The starting design was a 120-residue nanobody set against a bacterial target, Protein NO VEIN C-terminal domain-containing protein, possibly just one domain of it. All structures and binding changes here were computed by a model, and none was measured.

Target: MPDVYLCMDGVPVWVELKIVKNGKVNPSKSQIAWHSSHSRCNGVSFFLAHDPATGGVYLFDGASAIDLLGSKMCDLRPAIRWSGDLRSAPAALRDLSKELWFGAH

Starting nanobody: QVQLQESGGGLVQPGGSLRLSCAASGSISNFYLMGWYRQTPGNQRELVATILNEYNTRYADSLKGRFTISRENAENTVYLQMNSLKPEDTAIYYCKYVQIGEDLRLKSYWGQGTQVTVSS

Modelled complex:
């Protein structure tokens, strides 16, 4: 079960919180399985990763967790990247979640 | 900006198959969602399927099992494989492209549509 549950304008959103370590975000096997299963049910979930070395914050869709494993941040393509200023994060997360949710439901 | 070109529509007999294509060009984002919607005269557009990546696809419940969406990253192209087609699948099929702009707001683009006709 992911770390955080959010209800964003009626959309159930699950978020896994990660810290970038040695340039990588390595989800556990159970996290990969949970997010994959959730996506098959048209659920909305994300990984939100913070890199304390740079202050960068990165958002990834939850179903892509398998691609995060073993990959360096520089080789990944996050949905959103923030360079320290997170004031836009709630609105961006809400808008993306609604697009993913209402497209399927 | 983003331009979308749909292709692959046409006339097919009931029980047949078609494969629709939608190629995105222009200022393509590293992160975008594409999908297919369809519309019959006098009705609103309805979802068929969306794809974010190979792991994240979504389908209208009534169409699961018959339609499959897929994506070819090299050419920013999505496909809709439609099997076991029925006359009620007759519609104009529209491609939709959604990206997060530099202002972190969503921007949506629609194709012009491609006609699919299922009849004897």
């Amino acid at each position: 079960m992911p770390d955080v549950y959010l209800c964003m304008d009626g959309v159930p959103v699950w978020v896994e919180l990660k810290i970038v370590k040695n340039g990588k975000v390595n989800p556990s096997k159970s996290q990969i399985a949970w997010h994959s299963s959730h996506s098959r049910c048209n659920g909305v979930s994300f990984f939100l990763a913070h890199d304390p070395a740079t202050g960068g914050v990165y958002l990834f869709d939850g179903a892509s967790a398998i691609d995060l494993l073993g990959s360096k941040m520089c080789d990944l393509r996050p949905a959103i990247r923030w360079s320290g200023d997170l004031r836009s994060a709630p609105a961006a997360l809400r808008d993306l979640s609604k697009e993913l949710w209402f497209g399927a439901h | 900006q983003v331009q979308l070109q749909e292709s692959g529509g046409g006339l097919v007999q009931p029980g047949g198959s078609l494969r629709l294509s939608c190629a995105a060009s222009g200022s393509i984002s590293n992160f975008y969602l594409m999908g297919w919607y369809r519309q019959t005269p006098g009705n609103q557009r309805e979802l068929v399927a969306t794809i974010l990546n190979e792991y994240n696809t979504r389908y209208a419940d009534s169409l699961k099992g018959r339609f499959t969406i897929s994506r070819e990253n090299a050419e920013n192209t999505v496909y809709l494989q439609m099997n076991s087609l029925k006359p009620e699948d007759t519609a104009i099929y529209y491609c939709k492209y959604v990206q997060i702009g530099e202002d972190l707001r969503l921007k949506s683009y629609w194709g012009q549509g491609t006609q699919v006709t299922v009849s004897s």

Numbering runs sequentially along each chain, without an antibody scheme. The nanobody's CDR1 touched target Arg77, Ala79, Glu99 and Leu100, while CDR2 lay along Asp61 to Asp67 and reached Asn42 and Gly43. CDR3 covered target Ile80, Trp82 and Asp95, and its Lys96 formed a salt bridge with Glu99. Each variant was built on the current lead, the best design up to then.

Bearing proline in place of Tyr55 and valine in place of Arg58, the binder was predicted to bind far less strongly. No reliable pose emerged. Tyr55 had hydrogen-bonded to target Asp67, and Arg58 to the backbone of Gly43; neither new side chain can donate such a bond.

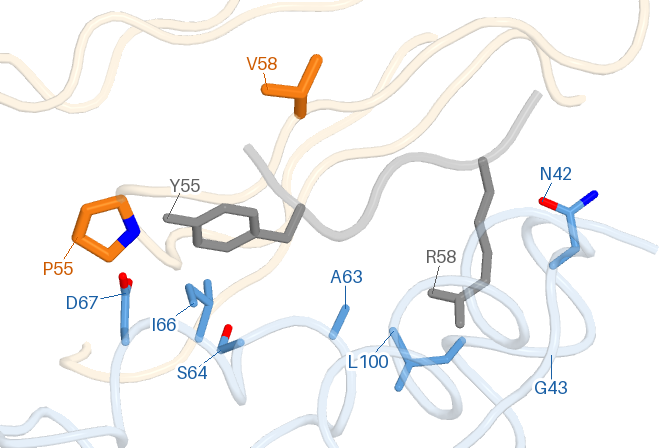
Pro55 and Val58, overlaid on the earlier pose near target Gly43 and Asp67, with old side chains gray, new ones orange and target residues blue. These views use one predicted model apiece and draw its polar contacts as dashes; some don't hold up in repeat predictions, and the text doesn't count them.

With serine in place of Asn30, lysine in place of Tyr55 and aspartate in place of Asn56, predicted binding weakened. Lys55 made a salt bridge with target Asp67, but Ser30 lost hold of Arg77, and Asp56 traded a hydrogen bond to Asp61 for a like-charge encounter. The new salt bridge evidently could not carry the combination.

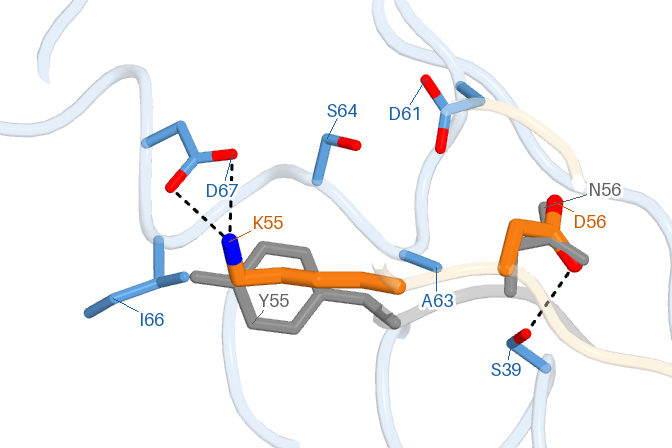
Lys55 and Asp56 beside target Asp61, Ala63 and Asp67.

As for isoleucine in place of Arg58, phenylalanine in place of Leu104 and valine in place of Leu106, the binder ended up far worse in the model. Its placement became uncertain. Arginine's long reach to the target backbone was gone again, though the leucines had also packed against target Ile80, Trp82, Asp95 and Glu99.

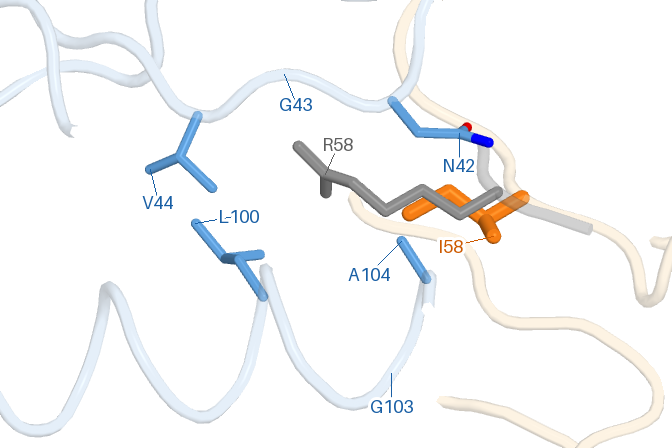
Ile58 near target Asn42, Gly43 and Leu100.

The variant with isoleucine in place of Phe31 and tyrosine in place of Ile100 was classed as reducing predicted affinity. Ile31 gave up packing on target Ala79 and made a backbone hydrogen bond to Arg77. Tyr100 kept Ile80, added Ala79 and bonded to the backbone of Ala92. Those gains may have been offset as binder Arg71 came near the similarly charged target Arg77.

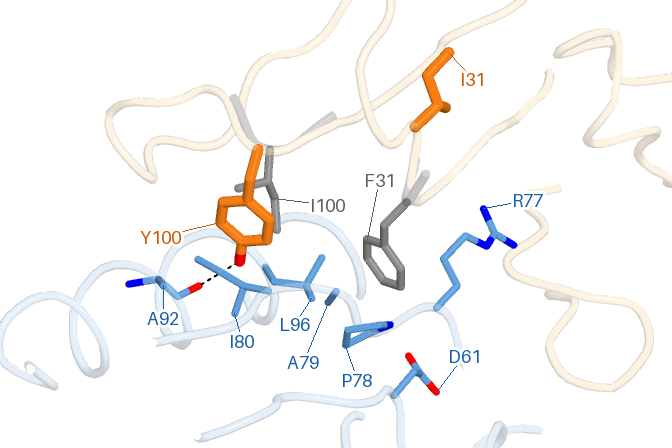
Ile31 and Tyr100 around target Arg77, Ala79, Ile80 and Ala92.

Serine in place of Asn30, isoleucine in place of Leu33 and threonine in place of Asn53 were evaluated together, and the computed call was favorable. Ser30 rested against target Arg77, Ile33 kept Leu100, and Thr53 both bonded to and packed against Ser64. Binder Phe31 gained target Pro78, and binder Ile100 gained Leu96. Snugger packing may have outweighed the loss of hydrogen bonds, including Tyr55's to target Asp67. This became the current lead.

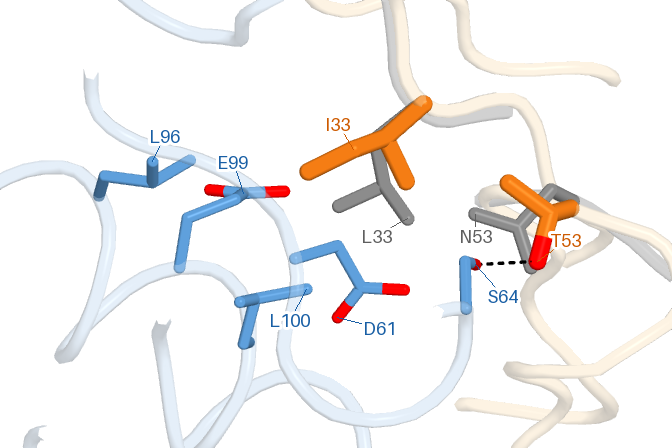
Ile33 and Thr53 with target Asp61, Ser64 and Leu100.

Carrying asparagine in place of Ile33, histidine in place of Thr53 and phenylalanine in place of Arg58, the binder was expected to bind much less strongly. The model could not settle on a pose. A polar group had replaced the hydrophobic partner of target Leu100, and phenylalanine could not reproduce arginine's bonds to the Asn42 and Gly43 backbone.

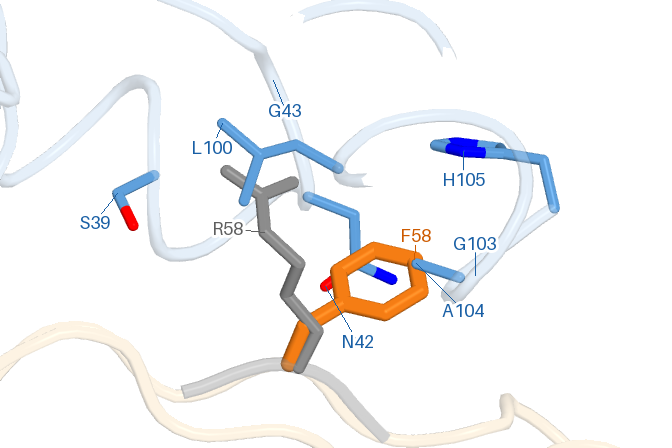
Phe58, overlaid on the earlier pose near target Asn42, Gly43 and Leu100.

With isoleucine in place of Phe31, glutamine in place of Asn56 and asparagine in place of Val98, modelled binding fell sharply. No convincing complex remained to inspect. Phe31 had spanned target Pro78, Ala79 and Leu96, a nonpolar patch that plausibly suits a broad ring, while Asn56 had bonded to Asp61 and Val98 had touched Glu99.

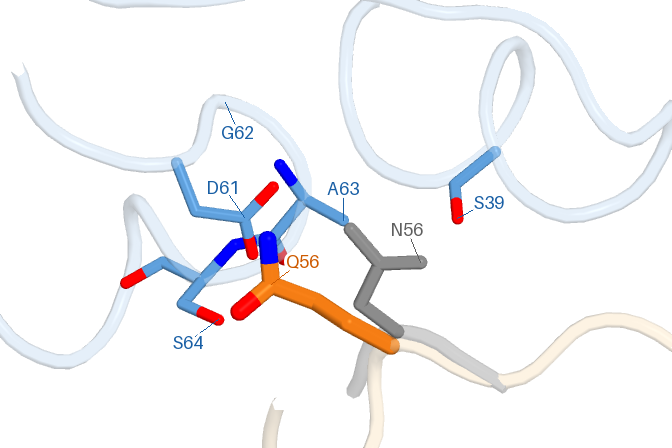
Gln56, overlaid on the earlier pose beside target Asp61 and Ala63.

Given aspartate in place of Asn56 and isoleucine in place of Thr57, the binder ended up with better predicted binding. The contacts do not explain why. Asp56 still packed against target Asp61 and Ala63, but exchanged a hydrogen bond for a like-charge pairing. Thr57 had only grazed the target, and Ile57 made no lasting contact. Both replacements entered the current lead.

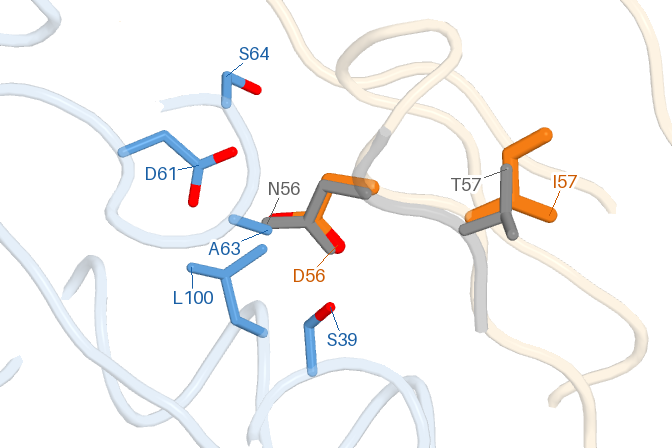
Asp56 and Ile57 near target Ser39, Asp61 and Ala63.

Leucine in place of Thr53 with isoleucine in place of Leu106 was classed as strongly reducing computed affinity. The pose was no longer dependable. Leucine lacks the hydroxyl for bonding to target Ser64, and isoleucine's earlier branch may have fitted poorly where Leu106 had lain against target Asp95, Leu96 and Glu99.

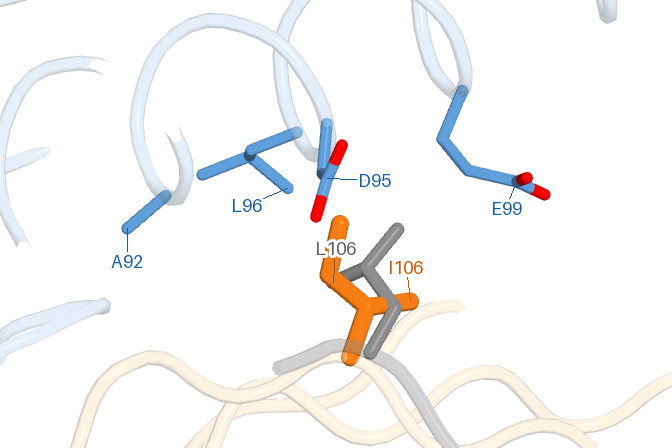
Ile106, overlaid on the earlier pose against target Asp95, Leu96 and Glu99.

For valine in place of Tyr59, tryptophan in place of Leu104 and tyrosine in place of Arg105, the predicted call was very unfavorable. Trp104 kept target Trp82 and reached Ser88 but left Ile80. The other positions lost their faint contacts, including Arg105's with target Asp95. Tryptophan's bulk may have been awkward here, though it was not tested alone.

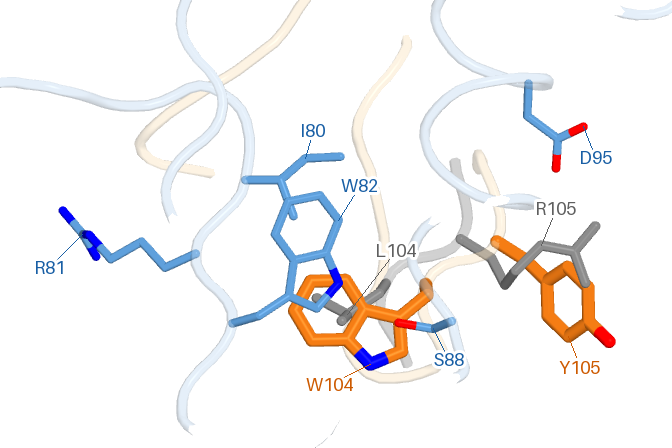
Trp104 and Tyr105 near target Ile80, Trp82, Ser88 and Asp95.

Bearing alanine in place of Ser30 and histidine in place of Tyr55, the binder was modelled as binding less strongly. Ala30 only brushed target Arg77. His55 hydrogen-bonded to Asp67, but binder Ile33 slipped off target Leu100 and binder Glu54 approached the likewise acidic Asp67. These shifts may have cancelled any benefit from the new bond.

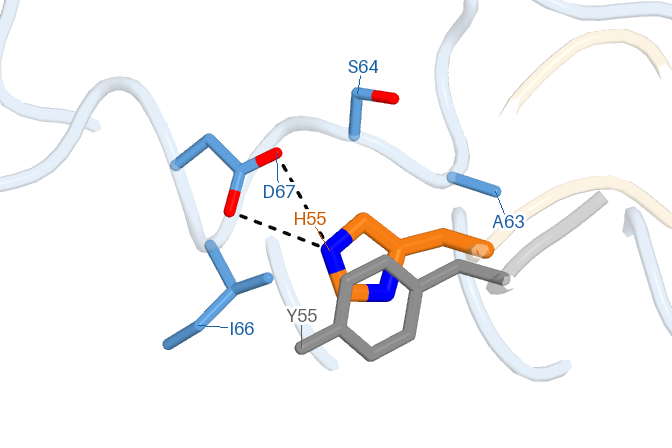
His55 along target Ala63, Ser64, Ile66 and Asp67.

With glutamine in place of Ser30, alanine in place of Thr53 and asparagine in place of Tyr59, expected binding weakened greatly. The model found no trustworthy arrangement. Ser30 had touched target Arg77, while Tyr59 had hardly met the target. Alanine, like leucine before it, removed position 53's hydrogen bond to target Ser64, a possible shared cause.

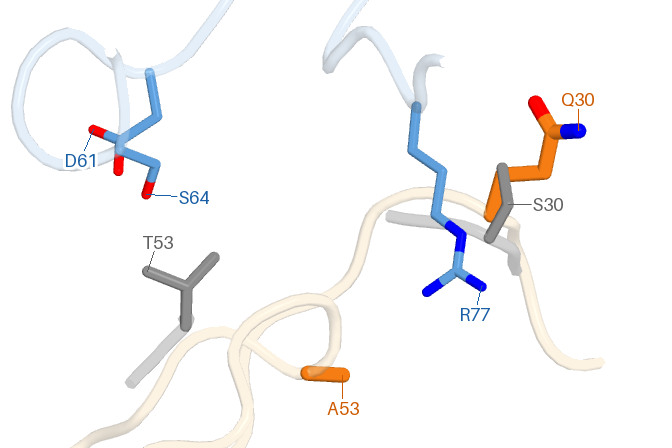
Gln30 and Ala53, overlaid on the earlier pose near target Arg77 and Ser64.

As for isoleucine in place of Leu52, alanine in place of Val98 and tyrosine in place of Leu104, the binder came out better in the prediction. Tyr104 kept target Ile80 and Trp82, added Ser88 and hydrogen-bonded to the backbone of Arg81. A ring tipped with a hydroxyl seems well suited to that mix of nonpolar surface and exposed backbone. Ile52 moved from target Asp61 to the more hydrophobic Leu100, Ala98 scarcely touched Glu99, and binder Leu106 gained a backbone bond to Asp95. All three replacements joined the current lead, sharing the credit.

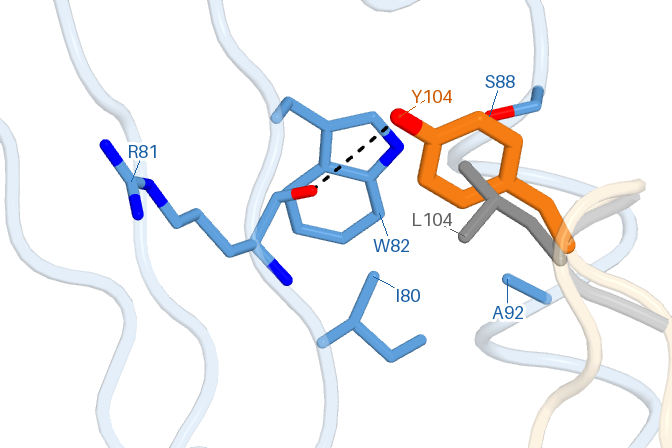
Tyr104 among target Ile80, Arg81, Trp82 and Ser88.

The variant with serine in place of Asp56 and aspartate in place of Tyr104 was classed as roughly neutral for predicted affinity. Ser56 replaced the like-charge pairing at target Asp61 with a hydrogen bond. Asp104 lost Trp82 and Arg81 but kept Ile80 and bonded to Ser88. Gains and losses may have balanced, and the current lead stayed.

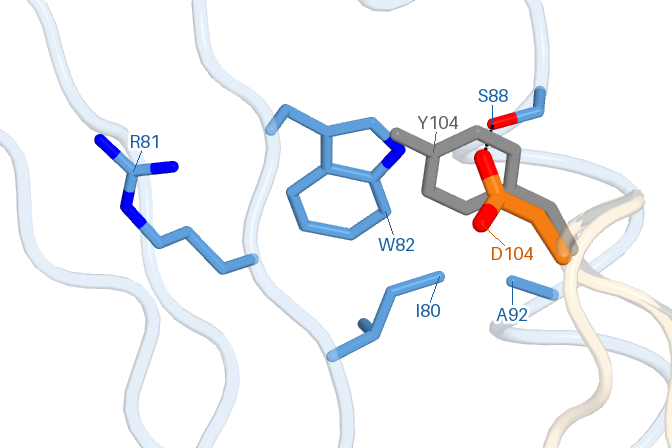
Asp104 beside target Ile80, Trp82 and Ser88.

Tyrosine in place of Phe31, leucine in place of Asp56 and tryptophan in place of Tyr104 drew a strongly unfavorable computed call. Tyr31 bonded to target Asp61 but left Pro78, and Leu56 kept the existing packing. Trp104 covered Ile80, Arg81, Trp82 and Ser88 without the backbone bond, while binder Thr53 lost its bond to target Ser64. Extra bulk apparently did not compensate for those polar links.

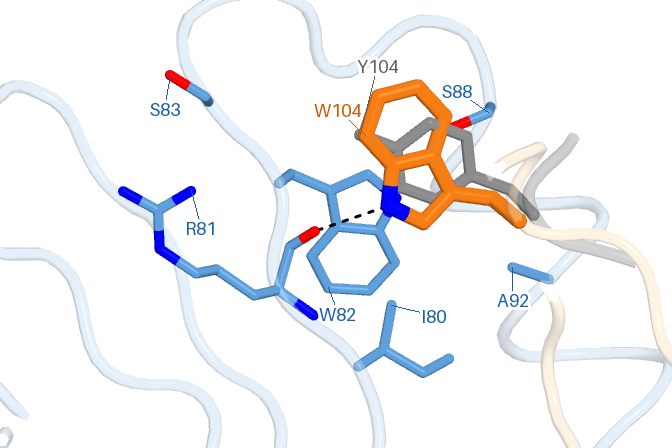
Trp104 against target Ile80, Arg81, Trp82 and Ser88.

Carrying histidine in place of Tyr55 and leucine in place of Ile100, the binder was predicted to bind less strongly. His55 held target Ile66 but lost Asp67, and the binder's Leu100 held Ile80 but lost Leu96. Binder Tyr104 also lost its bond to target Arg81. Thinner packing in both loops is a plausible explanation.

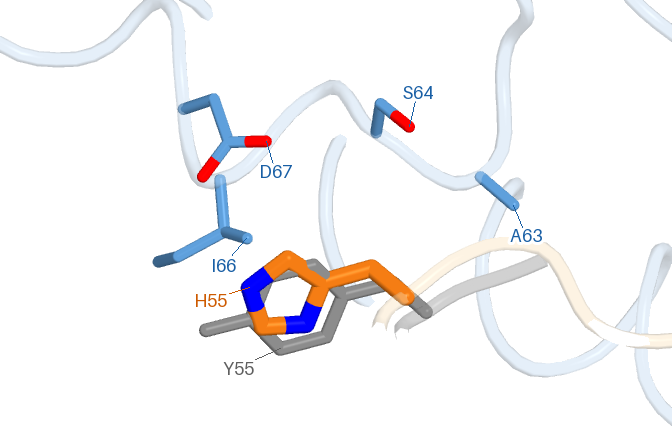
His55 near target Ile66 and Asp67.

The best design overall carried Ser30, Ile33, Ile52, Thr53, Asp56, Ile57, Ala98 and Tyr104. It had a confidently modelled interface and was predicted to bind far better than the start.

Final nanobody: QVQLQESGGGLVQPGGSLRLSCAASGSISSFYIMGWYRQTPGNQRELVATIITEYDIRYADSLKGRFTISRENAENTVYLQMNSLKPEDTAIYYCKYAQIGEDYRLKSYWGQGTQVTVSS

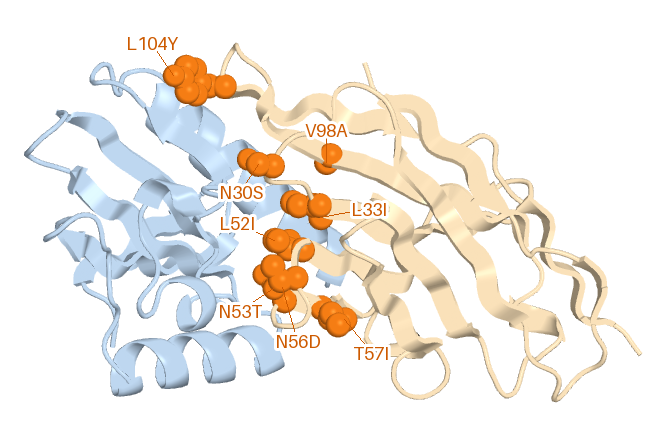
The final complex, with the target pale blue, the binder pale orange and changed side chains as orange spheres.

Because replacements always came in groups, the preferences at single positions are inferences. In CDR2, the predictions favor a small hydroxyl-bearing residue at 53 for target Ser64, tyrosine at 55 against Ile66 and Asp67, and arginine at 58 reaching the Asn42 and Gly43 backbone. Position 56 accommodated small polar or acidic side chains, even beside target Asp61.

For nonpolar packing, they favor Phe31 over target Pro78 and Ala79, isoleucines at 33 and 52 against target Leu100, and Ile100 against Ile80 and Leu96. Along the target's Asp95 and Glu99, the best design kept Leu106 and salt bridges from Arg105 and Lys96. At 104, the predictions favor tyrosine, which can pack and hydrogen-bond at once, although aspartate was tolerated alongside Ser56.

They argue against hydrophobic replacements for Arg58, removing the hydroxyl of Thr53, tryptophan at 104 and beta-branched residues at 106, all of which appeared only in variants with much weaker predicted binding.